Interviewer: What surface of the target does the binder cover?

Designer: The target is an anti-sigma factor antagonist from Chlamydiota, and the surface is a patch of helices with their neighbouring loops. Every structure and binding effect discussed here is inferred by computation, not measured.

Interviewer: The target's sequence is: MALMEGAIEISEEQEHGILIFHIKGRLDAISSPKAEKKIFEKINDGHYKLLMDFSEVSYLSSAGMRMLLSTSKKLKAFSGKLVLCCVTPNVMDVLKMSGFDHVLEITTSKELALSAFH

The binder, a nanobody, starts as: DVQLVESGGGLVQPGGSLRLSCAASGFTRGVDLMGWFRQAPGKEREFIGSILGFLFLEFYAVSEKGRFTISRDNSKNTLYLQMNSLRPEDTAVYYCAAIEFGGGGFLSLYWGQGTLVTVSS

Folding the sequences together gives this model.
Amino acid sequence: MALMEGAIEISEEQEHGILIFHIKGRLDAISSPKAEKKIFEKINDGHYKLLMDFSEVSYLSSAGMRMLLSTSKKLKAFSGKLVLCCVTPNVMDVLKMSGFDHVLEITTSKELALSAFH
Amino acid sequence: DVQLVESGGGLVQPGGSLRLSCAASGFTRGVDLMGWFRQAPGKEREFIGSILGFLFLEFYAVSEKGRFTISRDNSKNTLYLQMNSLRPEDTAVYYCAAIEFGGGGFLSLYWGQGTLVTVSS
């Protein structure tokens, strides 16, 4: 019996030259590659300042963590930047235990995240 | 059933040292990632540090670097926290946490019941 992972919803907006992704749901082994594809298409289109709003991300798997690292690495290759904001406590615990808060820039609010691009 | 049991807490004077232990049992795949958190009264849970697997990688909160050392005894499946140069602000309940990776990209985060550390004259 296969376990079904939850669907994710990604919406986007731009503010001051920063592309903002609003992610809702679970970043698991099924959804993370789909999210990566959408994000990488925008980077290939020239969007190098990316903000991910994690306020509605309920779960982050090892596949989701790999997607975050690959996105960060790709942006750095174009002299761009990835910032996460509004990470929920349970997801933050996973990021901290895994050491990802040392390699990702994470802020508590959208406003702080937007200011990190200055 | 998965269990994390902390021990070693107690009363200690400022400048003193304590060693906390966390015994892990009931995991079906073994535990690849273990760590320590703490929670002072009226504050949010704070990450201290973690250790990944048998092989190598330790991660610490920046503020605790140098005073606290995490280690693991694989033969006893036990995580340790050595705390040196303790200060009154280190007073908290100290929690062990463990991540068990499942198939399909799932992971489960488990918590112990906590052990109280009081740093006071």

Numbering runs sequentially along each chain. How does the nanobody sit at the outset?

Designer: It has no reliable placement. It serves as the running best, the design each variant is made from and compared with.

Interviewer: What happens with the binder edits V31I in CDR1, plus F106G and L107T in CDR3?

Designer: None of the old residues has a known partner. Computed binding goes down, and the variant also lacks a settled position. CDR3 loses two large hydrophobic groups, but no contacts show whether that is the cause.

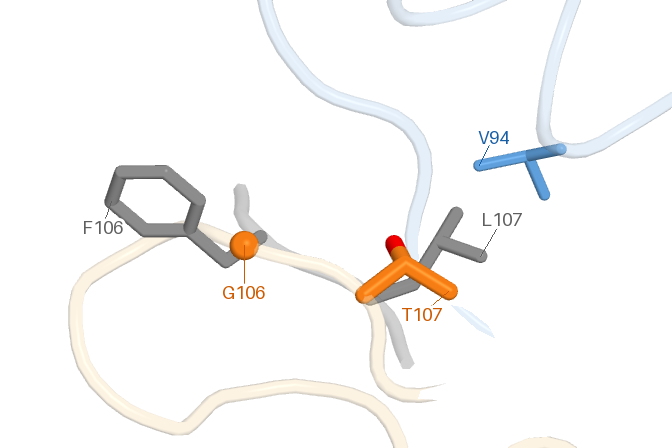
Binder edits L107T and F106G near target V94, with old side chains gray, new ones orange and target residues blue. The close-ups each come from a single predicted structure, whose polar contacts are dashed; the discussion ignores those that don't recur across predictions.

Interviewer: And A97M, A98V and L107V, all in CDR3?

Designer: The old residues have no assignable contacts. The set is predicted to be tolerated, with no real gain, so it is not kept. Redistributing aliphatic bulk leaves the placement unresolved.

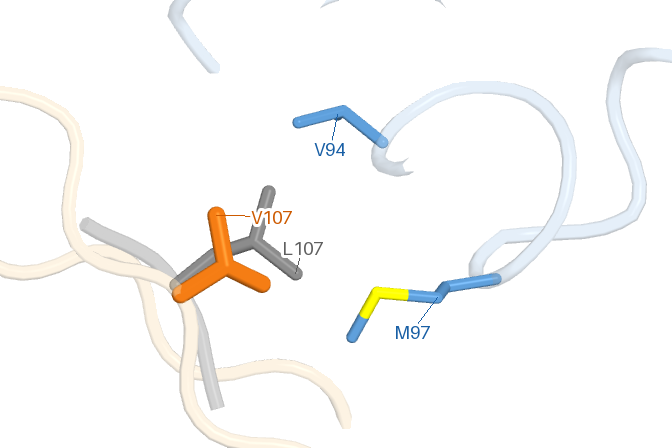
L107V beside target V94 and M97.

Interviewer: What about S50I alone?

Designer: What S50 in CDR2 touches is unknown here. Predicted binding is weaker, and the placement stays uncertain. Isoleucine is larger and lacks a hydroxyl, so size or hydrogen bonding may matter.

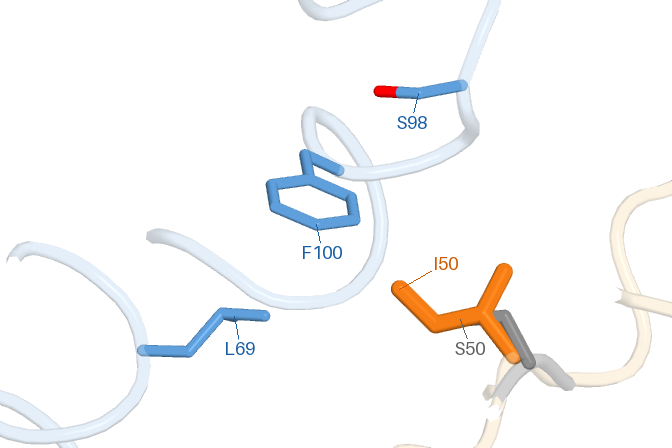
S50I with target L69, S98 and F100.

Interviewer: How do G105T and L107K fare?

Designer: Neither CDR3 residue has defined contacts beforehand. The variant underperforms in silico and finds no dependable position. Threonine restricts the backbone and lysine adds charge, but I cannot tie either to the result.

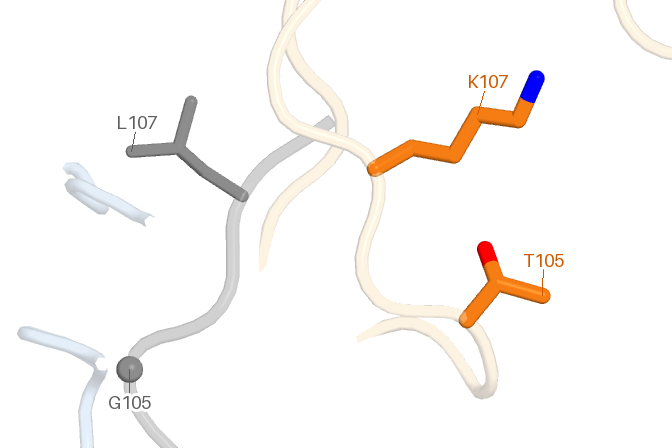
L107K and G105T, with no target residue near enough to draw.

Interviewer: Suppose S50D comes with A97Y and G105F?

Designer: Again the old residues have no identifiable partners. Computed binding drops. With an acid in CDR2 and two new rings in CDR3, the nanobody still cannot be placed, so the cause is open.

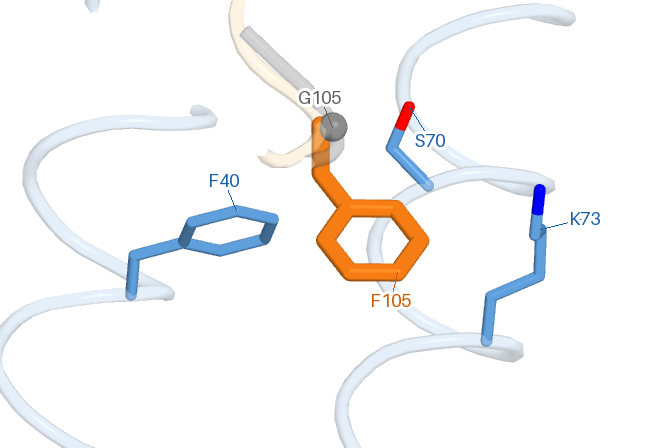
G105F with target F40, S70 and K73.

Interviewer: What of F101V and L109N in CDR3?

Designer: Neither old side chain can be located on the target. Predicted binding weakens, with the placement still unclear. Both edits shed hydrophobic surface, which is only a possible explanation.

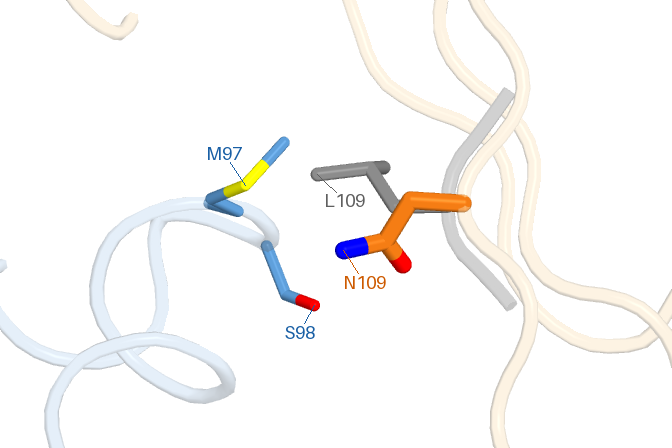
L109N near target M97 and S98.

Interviewer: And S50Y with F59N, both in CDR2?

Designer: Their starting contacts are equally undefined. The pair is predicted to be damaging, and no trustworthy arrangement emerges. Every replacement of S50 has accompanied a loss, suggesting serine suits the position, though only S50I tests that alone.

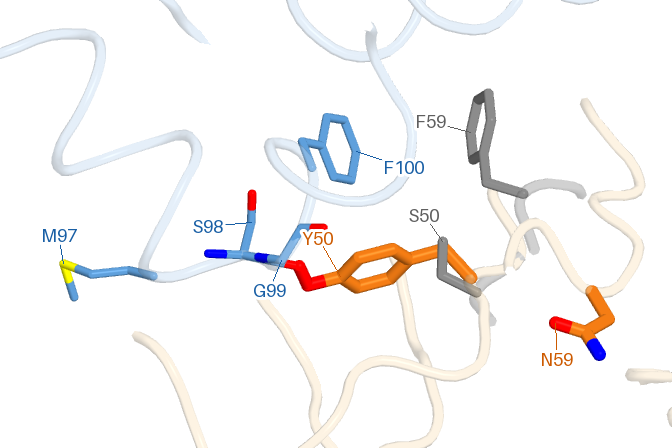
S50Y and F59N beside target M97, S98, G99 and F100.

Interviewer: What do G105Y, L107Y and L109F do?

Designer: They replace CDR3 residues without established partners. Computed binding goes up, and this variant replaces the starting design as the running best. The nanobody now has a defined position. Its Y105 rests against target R26, and F109 covers target D93, V94 and M97. Its Y107 lies on target Y59 and V94 and hydrogen-bonds to the backbone of target L60. Broad, rigid rings plausibly supply packing surface while the hydrogen bond orients the loop, but no single edit can take the credit.

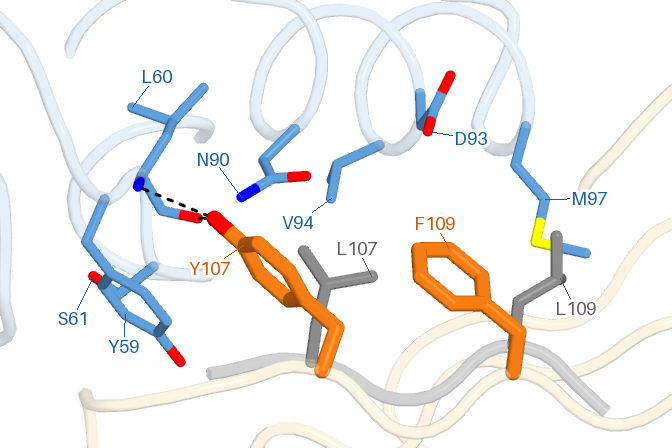
L107Y and L109F among target Y59, L60, D93, V94 and M97.

Interviewer: What does A98W do?

Designer: A98 in CDR3 only grazes target M97. With tryptophan, computed binding falls sharply and the defined placement is lost. The likely reason is that so large a ring has no room at the base of the loop.

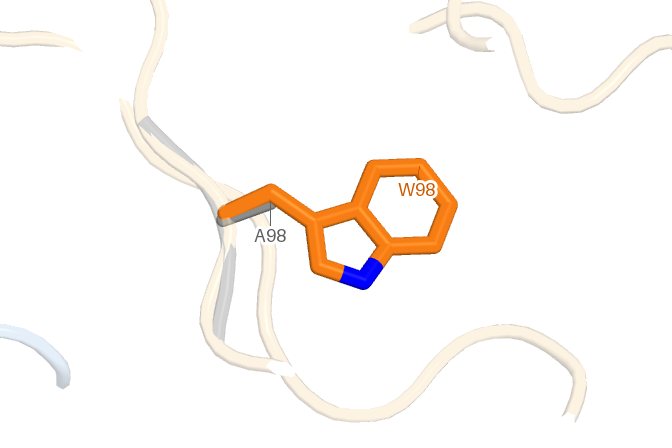
A98W, with no target residue within drawing range.

Interviewer: How about Y105S and F109L?

Designer: Y105 leans on target R26, and F109 on target D93, V94 and M97. This variant underperforms in silico. The serine merely brushes target R26 and Y59, the leucine keeps only target M97, and binder G104 loses its backbone hydrogen bond to target Y59. The smaller side chains seem unable to span the same surface.

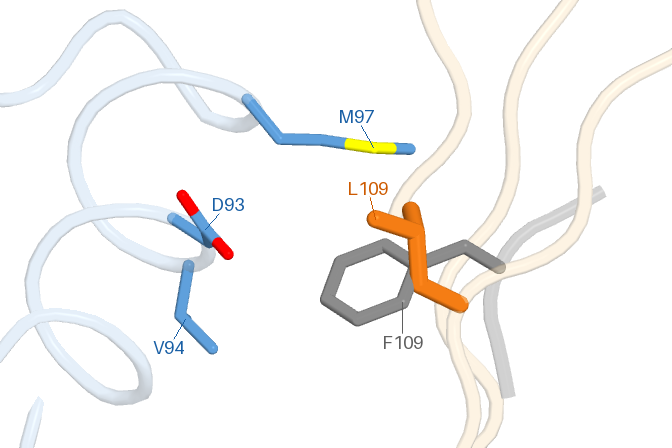
F109L against target D93, V94 and M97.

Interviewer: And L52I with E100M?

Designer: L52 in CDR2 contacts target M65 and F100, while E100 in CDR3 has no lasting partner. The pair is predicted to be advantageous and is carried forward. Binder I52 meets target S98 and F100, and the methionine, like the glutamate, stays largely clear of the target. Binder L55 gains target F100, binder F101 gains target M65, and the backbone hydrogen bond to target Y59 passes from binder G104 to F106. Either the altered branching or the removed charge may let the loops settle closer.

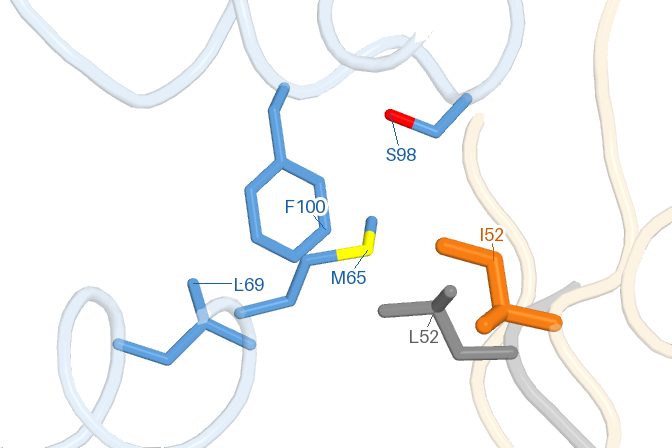
L52I with target M65, L69, S98 and F100.

Interviewer: What comes of I99L?

Designer: I99 in CDR3 sits against target V94 and M97. Predicted binding is stronger, so the edit joins the running best. Leucine itself keeps only target V94, and binder F106 loses its backbone hydrogen bond, but binder F101 reaches target S62 and Y105 reaches target Y59. The benefit may be indirect, through a better fit of the surrounding loop.

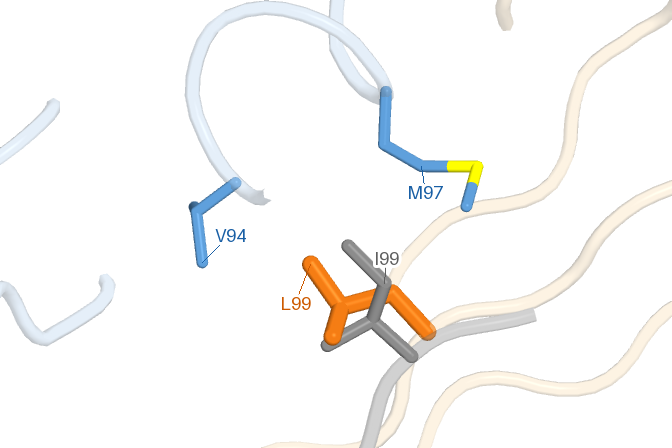
I99L beside target V94 and M97.

Interviewer: What about L55H and F59Y in CDR2?

Designer: L55 lies against target R66 and F100, and F59 against target F100 and V103. Computed binding goes down steeply. The histidine holds no stable contact, although the tyrosine adds target L69 and a hydrogen bond to the backbone of target S98. The nanobody shifts: its L57 gains target R66 and L69, but its L33 and F37 leave target M97, and its I52 leaves target S98. The new contacts apparently cannot repay the disrupted packing.

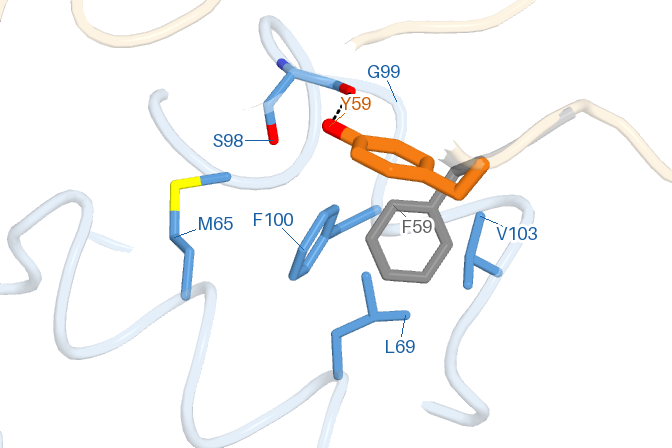
F59Y with target L69, S98, F100 and V103.

Interviewer: And S108Y?

Designer: S108 in CDR3 makes no persistent target contact. Predicted binding is essentially unchanged, and serine stays. Tyrosine finds no partner either, suggesting that a ring adds little unless it meets the target.

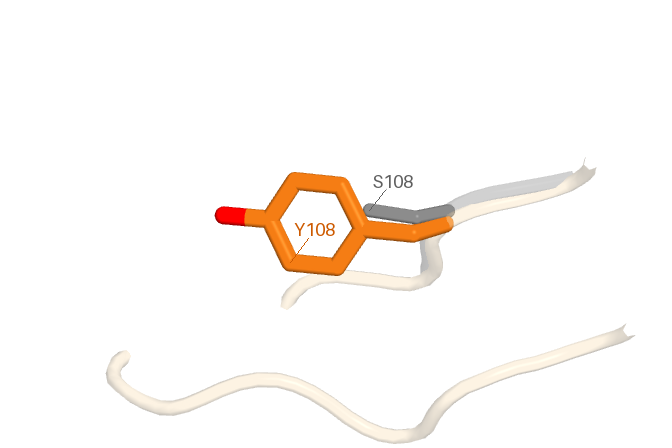
S108Y, with no target residue close enough to show.

Interviewer: How do Y107D and F109Y fare?

Designer: Y107 touches target Y59, L60, N90 and V94 and hydrogen-bonds to the L60 backbone, while F109 covers target D93, V94 and M97. The edits are predicted to be severely damaging, and the nanobody can no longer be placed. Aspartate would put a charge where a ring was packed, and the added hydroxyl at 109 may be costly to bury. Their shares cannot be separated.

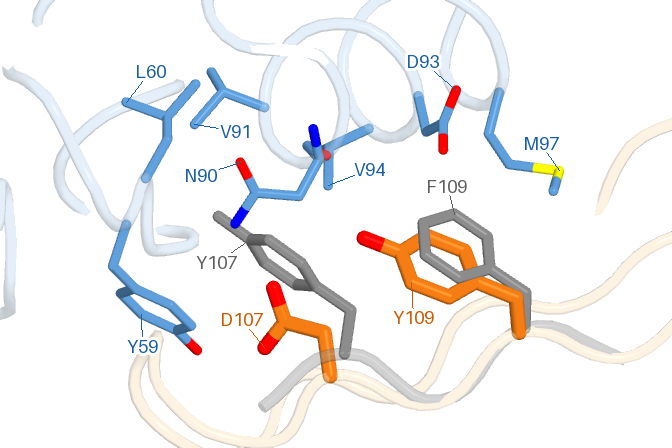
Y107D and F109Y among target Y59, L60, N90, D93, V94 and M97.

Interviewer: What happens with L33I and F59M?

Designer: L33 in CDR1 contacts target M97 and S98, and F59 contacts target F100 and V103. The variant outperforms in silico and becomes the running best. I33 meets target M65 and S98, while M59 retains only target V103. Shape fit may improve, but these contacts do not clearly explain the gain.

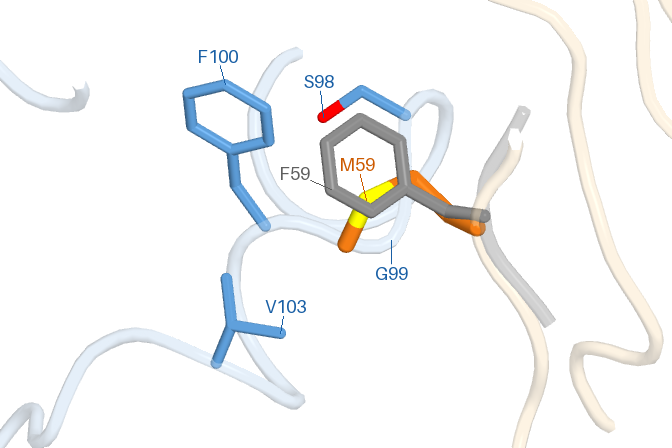
F59M near target S98, G99, F100 and V103.

Interviewer: And L57A, Y105R and Y107S together?

Designer: L57 in CDR2 skims target L69 and F100. Y105 rests on target R26 and Y59, and Y107 occupies its site around target L60. Predicted binding is weaker. Alanine loses contact, and serine only brushes target Y59, L60 and V94, without the hydrogen bond. Arginine forms a salt bridge with target E5. Its backbone and that of binder G104 hydrogen-bond to target R26, and the binder's F106 backbone to target Y59. These polar links, which compete with water, probably fail to replace the aromatic packing.

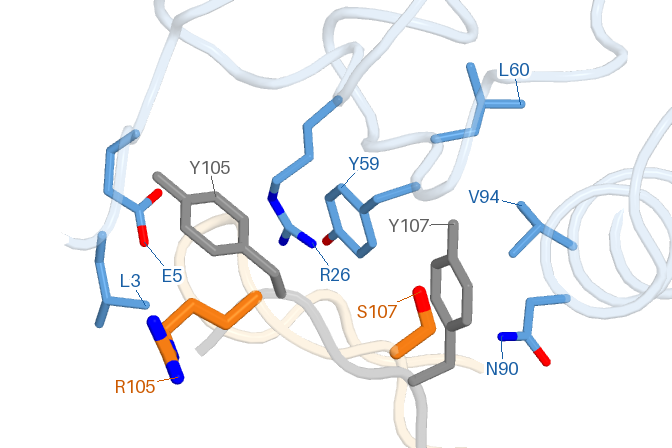
Y107S and Y105R with target E5, R26, Y59, L60 and V94.

Interviewer: What about I33L with Y107W?

Designer: I33 touches target M65 and S98, and Y107 touches target Y59, L60, N90 and V94. Computed binding declines. Leucine trades target M65 for M97. Tryptophan keeps tyrosine's contacts and hydrogen bond and adds target V91, but binder L99 loses target V94 and binder Y105 loses target Y59. The larger ring may displace its neighbours, though the reversal at 33 could also be responsible.

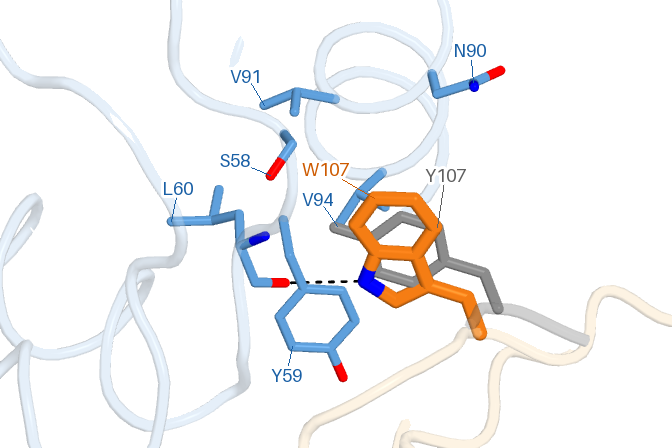
Y107W among target Y59, L60, N90, V91 and V94.

Interviewer: What do L55D, L99Y and F101Q do?

Designer: In the running best, L55 contacts target R66 and F100, L99 contacts target V94 and M97, and F101 spans target S61, S62, M65 and V94. Predicted binding is far weaker. Aspartate forms a salt bridge with target R66, and tyrosine touches target V94 and hydrogen-bonds to the target's L60 backbone, but glutamine has no stable partner. Binder D32 picks up target S62, while binder F54 loses target S62, M65 and R66. Lost hydrophobic packing likely outweighs the polar gains.

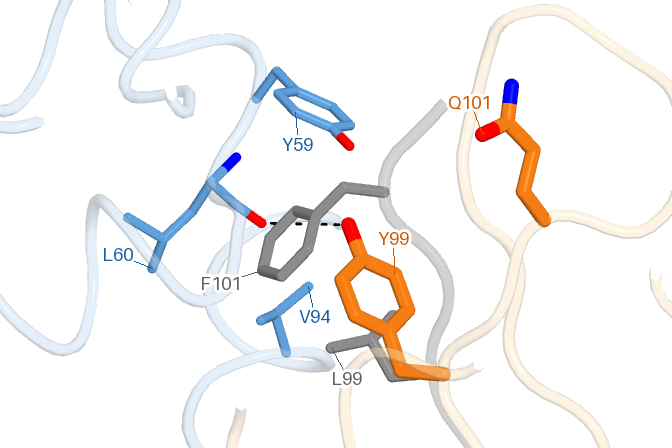
F101Q and L99Y with target Y59, L60 and V94.

Interviewer: Which design is best overall?

Designer: The one carrying L33I, L52I, F59M, I99L, E100M, G105Y, L107Y and L109F. Its predicted binding is far stronger than the starting design's, and its interface is modelled with confidence.

Its sequence is: DVQLVESGGGLVQPGGSLRLSCAASGFTRGVDIMGWFRQAPGKEREFIGSIIGFLFLEMYAVSEKGRFTISRDNSKNTLYLQMNSLRPEDTAVYYCAALMFGGGYFYSFYWGQGTLVTVSS

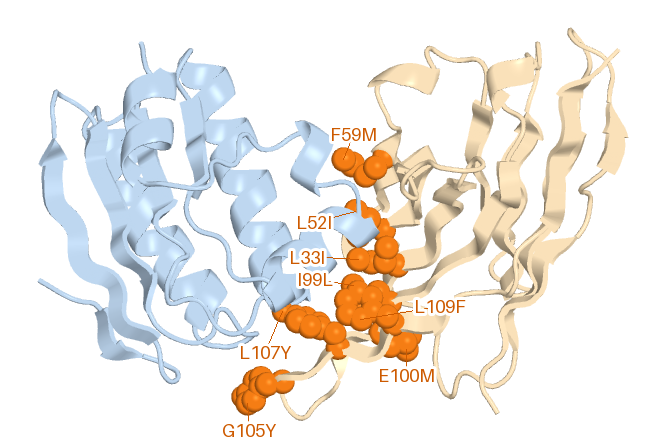
The whole final complex, with the target pale blue, the binder pale orange and side chains that differ from the start as orange spheres.

Interviewer: What does this target want from a binder?

Designer: The predictions favor a largely hydrophobic face with well-placed CDR3 rings. That means F101 against target S62, M65 and V94, Y105 against target R26 and Y59, Y107 hydrogen-bonding to the backbone of target L60, and F109 over target V94 and M97. Leucine suits binder position 99, which joins the binder's A97 and framework F37 and W111 around target M97.

Across target M65, S98, F100 and V103, they favor the binder's nonpolar I33, I52, F54, L55 and M59. Binder position 50 prefers a small serine, which hydrogen-bonds to the backbone of target S98.

They disfavor tryptophan at binder position 98, and variants that put smaller or polar residues in place of L55 or the interface rings of CDR3. Even with a new salt bridge, variants that give up that packing are predicted to bind more weakly.